# Side-chain changes in a minibinder against holo-[acyl-carrier-protein] synthase

The target, holo-[acyl-carrier-protein] synthase from a Syntrophobacteraceae bacterium: MIRIFQGIDLVNVDKLQRVIARHSAFVEDIYTPRERKYCMAHSSPHRHLAGRFAVKEACLKALGQGISSSGIGRVLTDIEVLSKPHGPPELILHGWAAALGKRKHIVQRTVSISHSGDYAVAMVVLVGMDPFHVSSEGF

The starting minibinder, 74 residues long: SITFYLSNIFEIKEKNEIFIVASYKSPEGVEYLYAILDIEKEELVSLSLEKPPDLSKEIVEKLEKEAKENMEKN

Folding the sequences together gives this model.
């Protein structure tokens, strides 16, 4: 059975920049080394950090976890965004997020980011496929 | 697999919302998904396959074109 999980999130770039300025460990707690290297290579790194933060939050929503999860900083490095020379960015799940994706039988992951002015928006779509069973959960 | 390509963000200042369009390729051709998000709450207001009725045709078509162009570049 095919299941679709989706999430969309909006991040205010200036608001995120203020959080980062007040919390010296925020970037290391939220972003992987590869994400930090990519974002910091740009002339406007906070726009790209905001885009990746939006992806992480959208991915949590798609996984049904919401922002209220304990230890959110440690969880968010488990959701990694890699830019490619061509095409949309790649979403990679590690640790807890990978285990949850496996339990949901996720076979495809897509991520899209738009940055504009004051905001970043991310859309995450996860496709699950149950290889052995058909769900009868009410239609 | 389905890949979505986003338009630029359009701000609906009077509602404190943003509007964004996602394009994707289906067996029937290029199709669109329409999202409205609340700026203050940073939450999804609506996600629909139908064009929002309270936005002008020019704005919707502009964002559809932007999303489609981003799909065609990738």
């Amino acid at each position: 059975m095919i299941r679709i999980f989706q999430g969309i999130d909006l991040v205010n770039v200036d608001k995120l920049q203020r959080v980062i300025a007040r919390h010296s460990a925020f970037v290391e707690d939220i972003y992987t080394p590869r994400e930090r290297k990519y974002c910091m290579a740009h002339s406007s790194p906070h726009r790209h950090l905001a885009g990746r933060f939006a992806v992480k939050e959208a991915c949590l929503k798609a996984l049904g976890q919401g922002i209220s999860s304990s230890g959110i900083g440690r969880v968010l490095t488990d959701i990694e965004v890699l830019s490619k020379p061509h095409g949309p960015p790649e979403l990679i799940l590690h640790g807890w997020a990978a285990a949850l994706g496996k339990r949901k039988h996720i076979v495809q992951r897509t991520v899209s980011i738009s940055h504009s002015g004051d905001y970043a928006v991310a859309m995450v779509v996860l496709v699950g496929m149950d290889p052995f069973h058909v769900s009868s959960e009410g239609f | 697999s389905i890949t979505f390509y986003l338009s630029n963000i359009f701000e609906i200042k009077e509602k404190n919302e943003i509007f964004i369009v996602a394009s994707y390729k289906s067996p029937e051709g290029v199709e669109y998904l329409y999202a409205i998000l609340d700026i203050e709450k940073e939450e999804l207001v609506s996600l629909s396959l139908e064009k929002p009725p309270d936005l002008s045709k020019e704005i919707v078509e502009k964002l559809e074109k932007e999303a489609k162009e981003n799909m065609e570049k990738n």

The site lies mostly on the target's strands, where Ile8, Leu10, Tyr119, Val121, Met123 and Val125 offer a largely hydrophobic surface. The binder's N-terminal loop runs alongside, hydrogen bonding through its backbone to target Ser112 and Ser114. Its strands cover much of the hydrophobic patch, and its Glu42 pairs with Lys15 on a target helix.

All structures and binding changes here are computed, and none is confirmed by measurement.

## 1. Isoleucine 9 to glutamine

With binder isoleucine 9 changed to glutamine, predicted affinity is lower. Ile9 sits in the N-terminal loop, against target Ser116, Tyr119 and Val121. The mutant cannot be placed reliably, perhaps because a polar amide suits this greasy spot poorly. The starting sequence remains the working design.

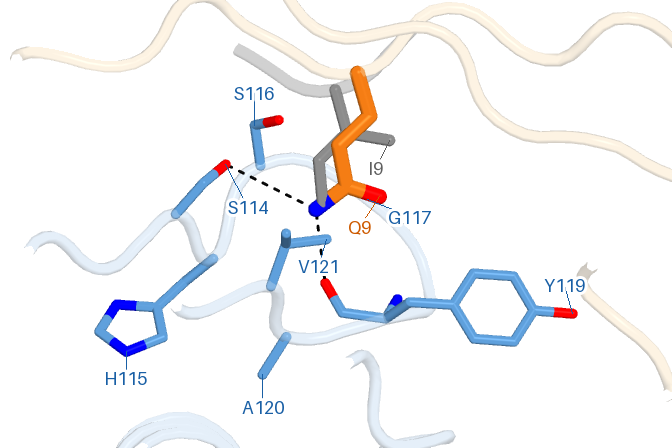
Isoleucine 9 (gray) to glutamine (orange), with target residues including Ser116, Tyr119 and Val121 in blue. Each close-up shows one of several predicted models, with close polar atoms joined by dashes; the text counts only contacts that most of the models share.

## 2. Isoleucine 20 to valine

Changing isoleucine 20 to valine, in the binder's second strand, leaves the ranking about level. The shorter side chain only grazes target Val121, where isoleucine packs. Elsewhere, binder Ile9 gains target Ser114 and His115, and binder Glu42 bonds to the target's Asn12 backbone, which may compensate. The change is not kept.

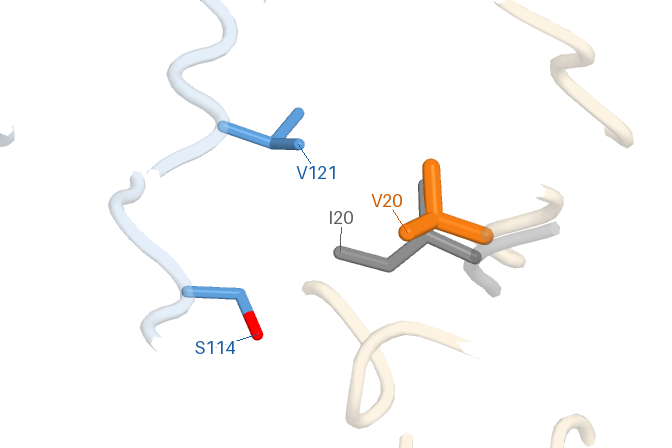
Isoleucine 20 to valine, beside target Ser114 and Val121.

## 3. Threonine 3 to arginine

Threonine 3 to arginine, in the binder's N-terminal loop, ranks better. Both residues rest on target Pro88, but arginine also lies against Thr110 and hydrogen bonds to the backbone of Val111. Its reach and polar tip plausibly outweigh the loss of binder Ser1's contact with target Gln108. Arg3 enters the working design.

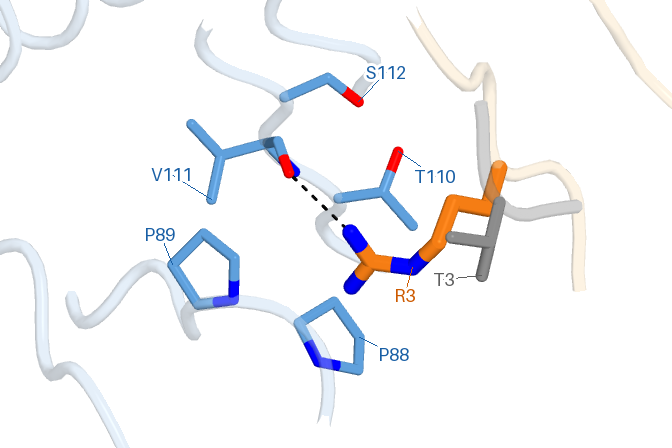
Threonine 3 to arginine, with target Pro88, Thr110 and Val111.

## 4. Isoleucine 9 to glutamine

On the Arg3 background, isoleucine 9 to glutamine ranks far worse. Binder Ile9 here nestles among target Ser114, His115, Ser116, Tyr119, Ala120 and Val121. Glutamine again yields no trustworthy complex, consistent with the cost of burying an amide without suitable partners.

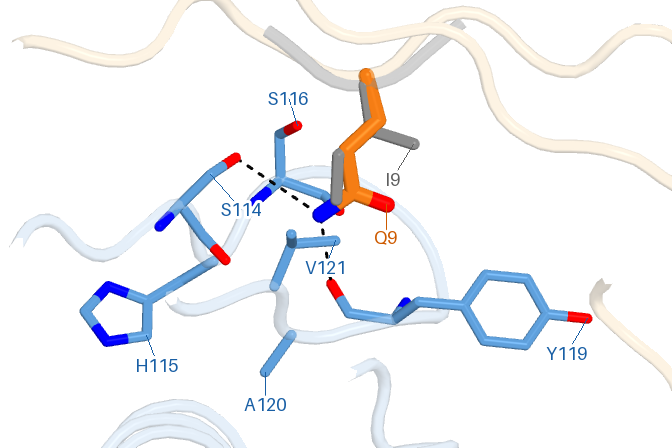
Isoleucine 9 to glutamine, among target Ser114, His115, Tyr119 and Val121.

## 5. Isoleucine 20 to glycine

Isoleucine 20 to glycine is expected to hurt badly. The side chain covering target Val121 disappears, and the binder's position becomes uncertain. Since valine is tolerated, some branched hydrophobic bulk seems to suffice. Glycine offers none and may also destabilize the strand.

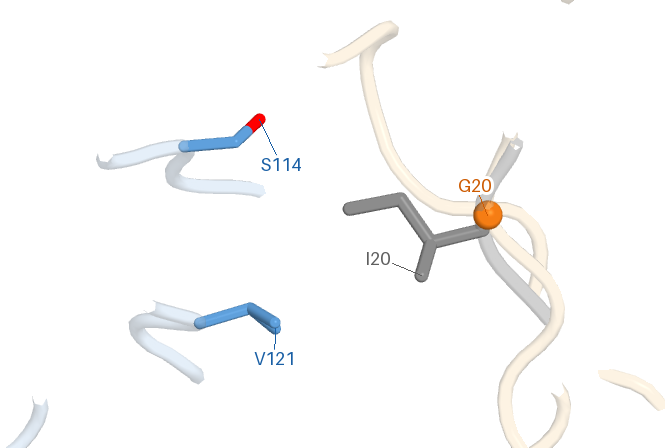
Isoleucine 20 to glycine, near target Ser114 and Val121.

## 6. Asparagine 8 to aspartate

Predicted affinity is lower for asparagine 8 to aspartate in the binder's loop. Either residue merely brushes target Ser114, so the direct contacts explain little. Neighboring binder Ile9 does lose its packing against that serine, suggesting that the new charge shifts the loop.

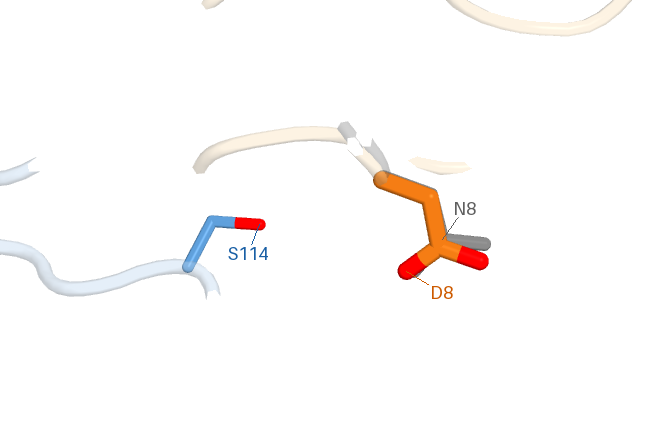
Asparagine 8 to aspartate, next to target Ser114.

## 7. Glutamate 42 to aspartate

Glutamate 42 to aspartate, in the binder's fourth strand, ranks worse. Glutamate reaches target Lys15 and the Asn12 backbone. The shorter aspartate instead pairs with target Lys61 and bonds to the Leu10 backbone, close to the acidic Asp9 and Glu57.

Repulsion may offset the new bonds. Packing shifts too: binder Arg3, Ile9 and Ile18 lose contacts while Ile39 and Leu47 gain them.

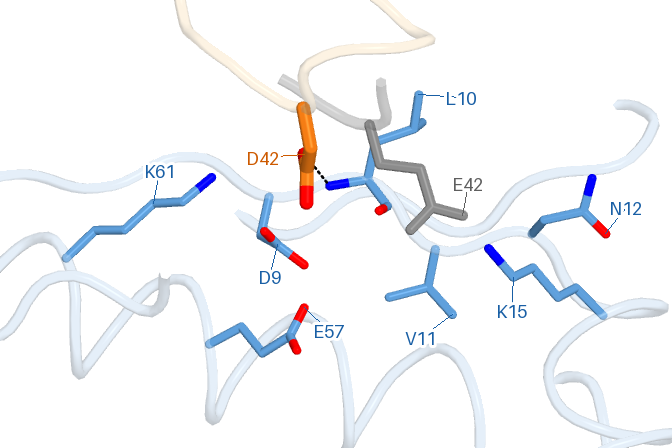
Glutamate 42 to aspartate, with target Asp9, Asn12, Lys15, Glu57 and Lys61.

## 8. Alanine 22 to leucine

In the binder's second strand, alanine 22 to leucine is expected to hurt. Leucine packs against target Met123, which alanine scarcely reaches, and binder Ile2 gains target Val125. These added contacts do not explain the decline, though the larger side chain might introduce strain.

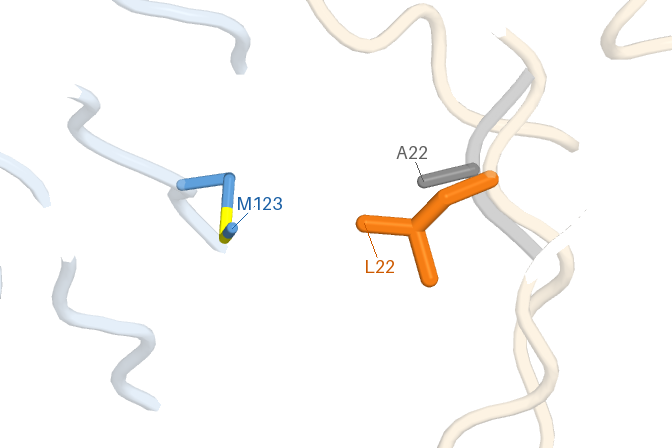
Alanine 22 to leucine, beside target Met123.

## 9. Glutamate 42 to glutamine

Changing binder glutamate 42 to glutamine gives much lower predicted affinity. No dependable bound arrangement emerges. Glutamine has the length and could still hydrogen bond near target Asn12, but it cannot form the salt bridge to Lys15, so the charge probably matters.

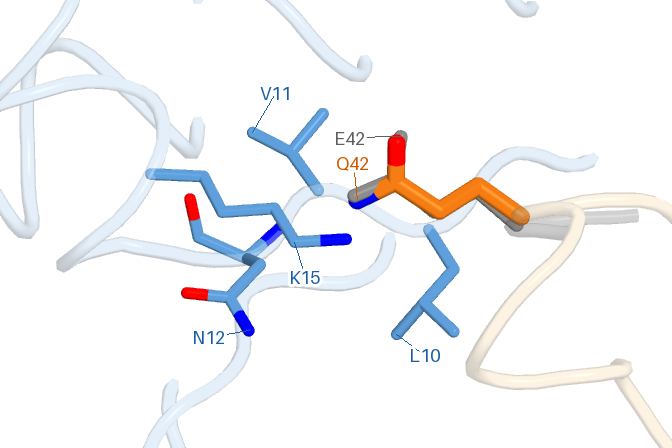
Glutamate 42 to glutamine, near target Asn12 and Lys15.

## 10. Isoleucine 9 to leucine

Predicted affinity is higher with isoleucine 9 to leucine. Leucine keeps target Ser116, Tyr119 and Val121 while giving up Ser114, His115 and Ala120, and binder Leu37 now reaches target Val121. Moving the branch point may let the hydrophobic side chains settle together more comfortably. The working design now carries Arg3 and Leu9.

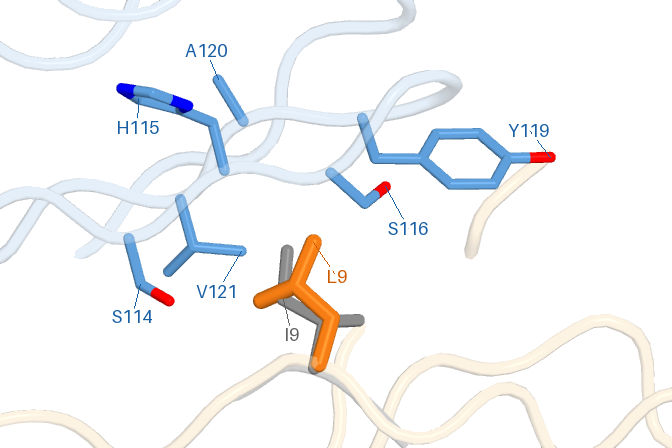
Isoleucine 9 to leucine, with target Ser116, Tyr119 and Val121.

## 11. Phenylalanine 4 to leucine

Phenylalanine 4 to leucine, in the binder's loop, ranks worse. The backbone bond to target Ser112 and the packing against Met123 and Val125 survive, and binder Ala22 gains contact with that methionine. No lost partner accounts for the result, but the aromatic ring may cover this surface more fully.

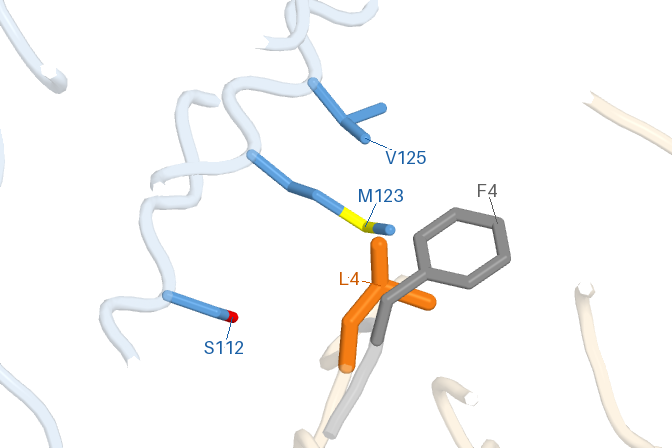
Phenylalanine 4 to leucine, with target Ser112, Met123 and Val125.

## 12. Leucine 9 to threonine

The leucine 9 to threonine mutant ranks far worse. Smaller and more polar, threonine only skims target Ser114, Tyr119 and Val121. Binder Leu37 loses target Val121, and binder Glu42 loses its salt bridge. A new hydrogen bond from binder Asn8 to target Ser116 apparently cannot repay these losses.

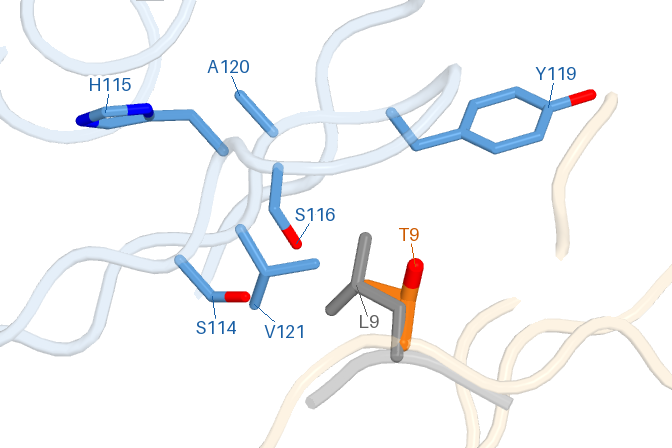
Leucine 9 to threonine, near target Ser114, Tyr119 and Val121.

## 13. Glutamate 42 to glycine

Binder glutamate 42 to glycine is expected to hurt severely. Glycine has no side chain to offer target Asn12 or Lys15, and the mutant finds no convincing position on the target. Added flexibility in the strand could compound the loss.

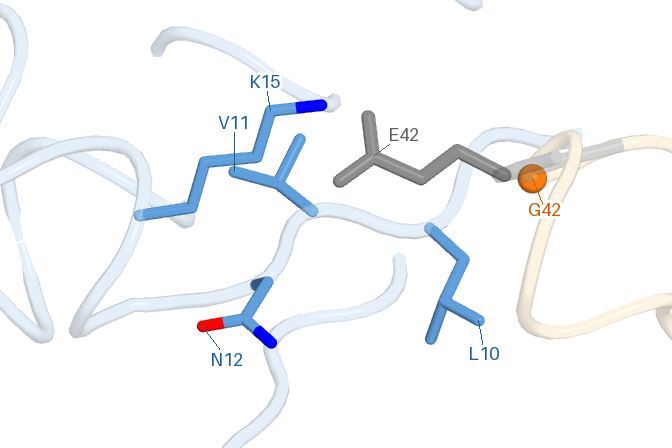
Glutamate 42 to glycine, beside target Asn12 and Lys15.

## 14. Arginine 3 to methionine

With binder arginine 3 changed to methionine, predicted affinity is much lower. Methionine preserves the packing against target Pro88 and Thr110 but cannot donate a hydrogen bond to the Val111 backbone. That points to arginine's tip, through its bond or its charge, as the source of its advantage.

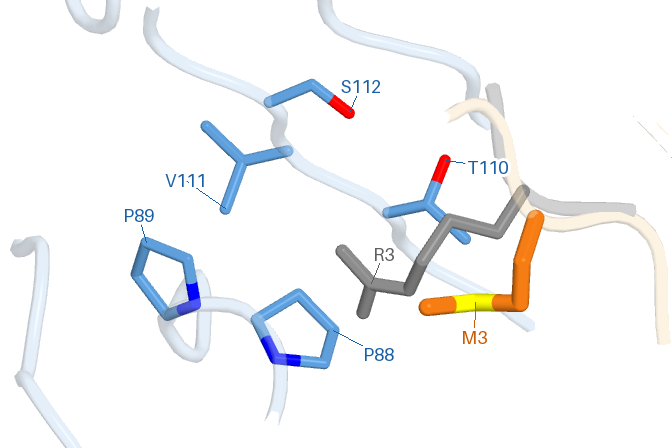
Arginine 3 to methionine, with target Pro88, Thr110 and Val111.

## 15. Leucine 47 to isoleucine

Leucine 47 to isoleucine, in the binder's fourth strand, ranks worse. Leucine rests on target Ile8, whereas isoleucine makes only glancing contact with Met123. Their volumes match, so branching nearer the backbone probably puts the bulk in a less useful place.

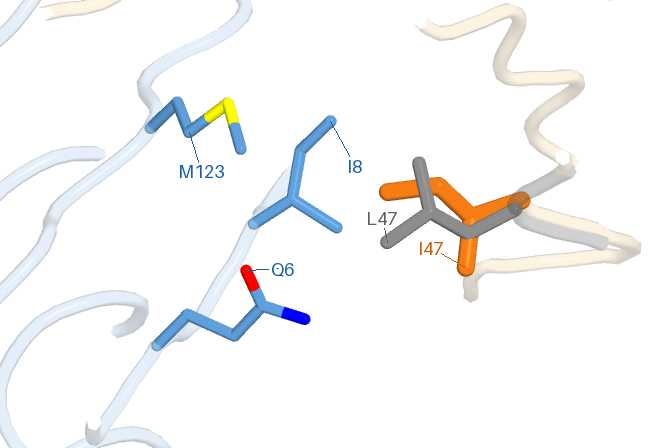
Leucine 47 to isoleucine, with target Gln6, Ile8 and Met123.

## 16. Leucine 47 to valine

For binder leucine 47 to valine, predicted affinity is lower. Valine loses target Ile8 and finds no lasting replacement. Like isoleucine it branches early, and it is shorter too, supporting the idea that this position depends on leucine's reach.

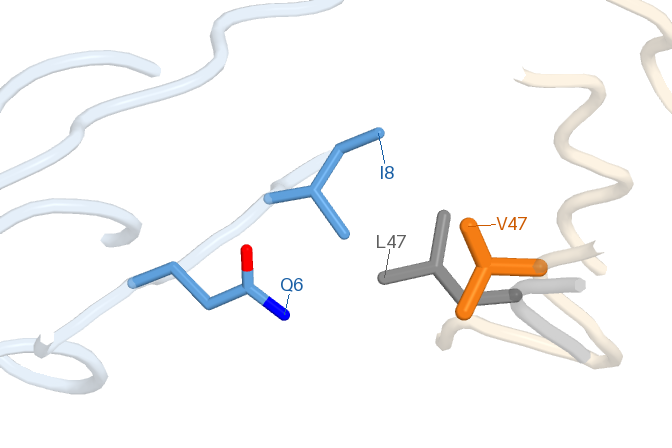
Leucine 47 to valine, near target Gln6 and Ile8.

## 17. Leucine 9 to tyrosine

Leucine 9 to tyrosine ranks far worse. The ring keeps target Tyr119 but leaves Ser116 and Val121 for Gly117, with a hydrogen bond to the Asp118 backbone. Binder Arg3 and Leu6 gain interactions, yet Ile18 loses target Tyr119 and Leu37 loses target Val121. Tyrosine seems too large to fit without disturbing the hydrophobic cluster.

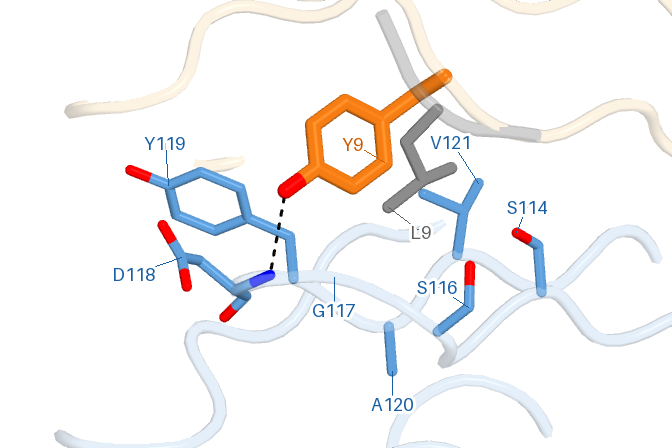
Leucine 9 to tyrosine, among target Gly117, Asp118, Tyr119 and Val121.

## 18. Glutamate 42 to aspartate

With Leu9 in the binder, glutamate 42 to aspartate is expected to hurt greatly. This time the complex is too uncertain to read contacts from. Charge alone appears insufficient, presumably because reaching target Asn12 and Lys15 takes glutamate's extra methylene.

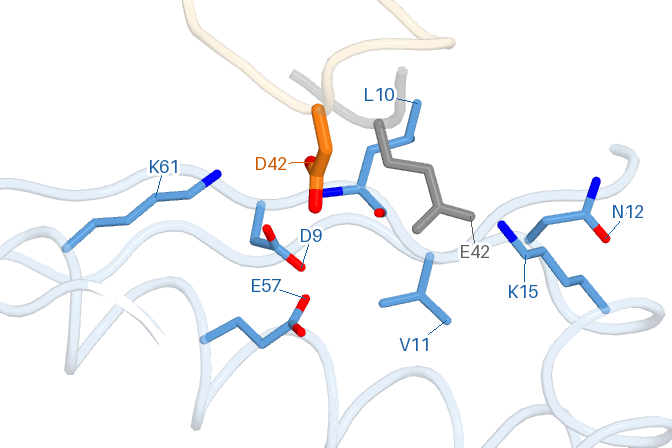
Glutamate 42 to aspartate, near target Asp9, Asn12, Lys15 and Lys61.

## 19. Isoleucine 2 to leucine

Isoleucine 2 to leucine, near the binder's N terminus, is expected to help. The residue keeps its backbone hydrogen bond to target Thr110, adds another to Gln108, and packs against Val125. Leucine's shape may let the chain lie closer along the target strand. The change joins the working design.

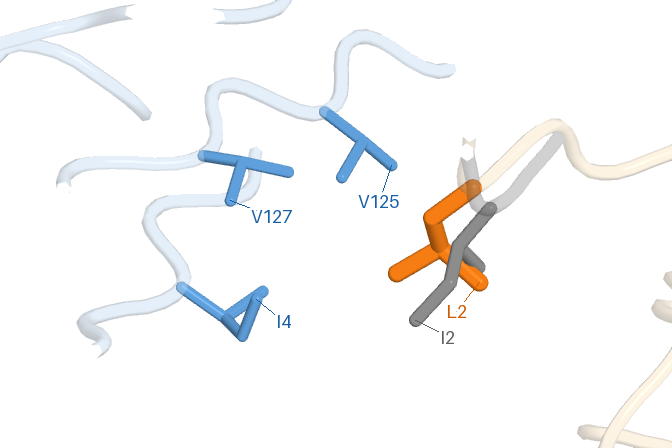
Isoleucine 2 to leucine, with target Ile4, Val125 and Val127.

## The resulting design

The best design overall: SLRFYLSNLFEIKEKNEIFIVASYKSPEGVEYLYAILDIEKEELVSLSLEKPPDLSKEIVEKLEKEAKENMEKN

It combines isoleucine 2 to leucine, threonine 3 to arginine and isoleucine 9 to leucine. It ranks far better than the start, and its interface is predicted with confidence.

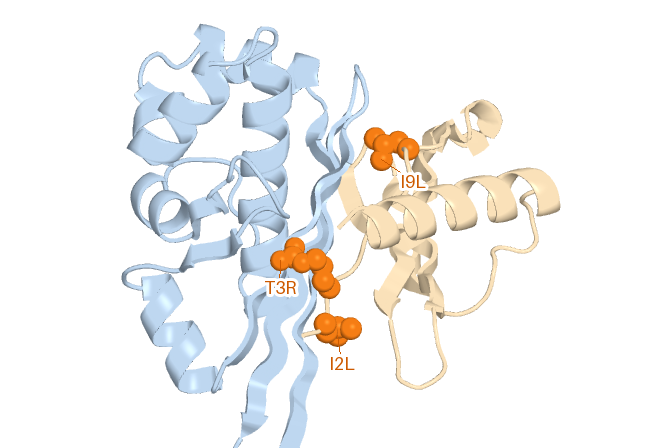
The whole final complex, with the target pale blue, the binder pale orange and the side chains that differ from the start as orange spheres.

## What this target wants from a binder

The predictions favor an N-terminal segment whose backbone hydrogen bonds along target Gln108, Thr110, Ser112 and Ser114. Within it, they prefer leucine at position 2 against target Val125, arginine at 3 reaching the target's Val111 backbone, and phenylalanine at 4 over target Met123 and Val125. Position 9 does best with a medium aliphatic side chain, especially leucine, against target Tyr119 and Val121.

Binder Leu6, Ile18, Leu37, Ile39 and Leu44 supply further packing in the final model, though none is varied here. Position 20 accepts isoleucine or valine. Leucine is preferred at 47, although its contact with target Ile8 is absent from the final model. Position 42 favors glutamate, apparently for both length and charge, even though the final model shows only its bond to target Asn12, without the Lys15 salt bridge.

The predictions argue against glutamine, threonine or tyrosine at binder position 9, glycine at 20 or 42, aspartate at 8 or 42, glutamine at 42, methionine at 3, leucine at 4 or 22, and early branching at 47. Added contacts alone do not ensure higher predicted affinity, and even the choice between leucine and isoleucine depends on the position.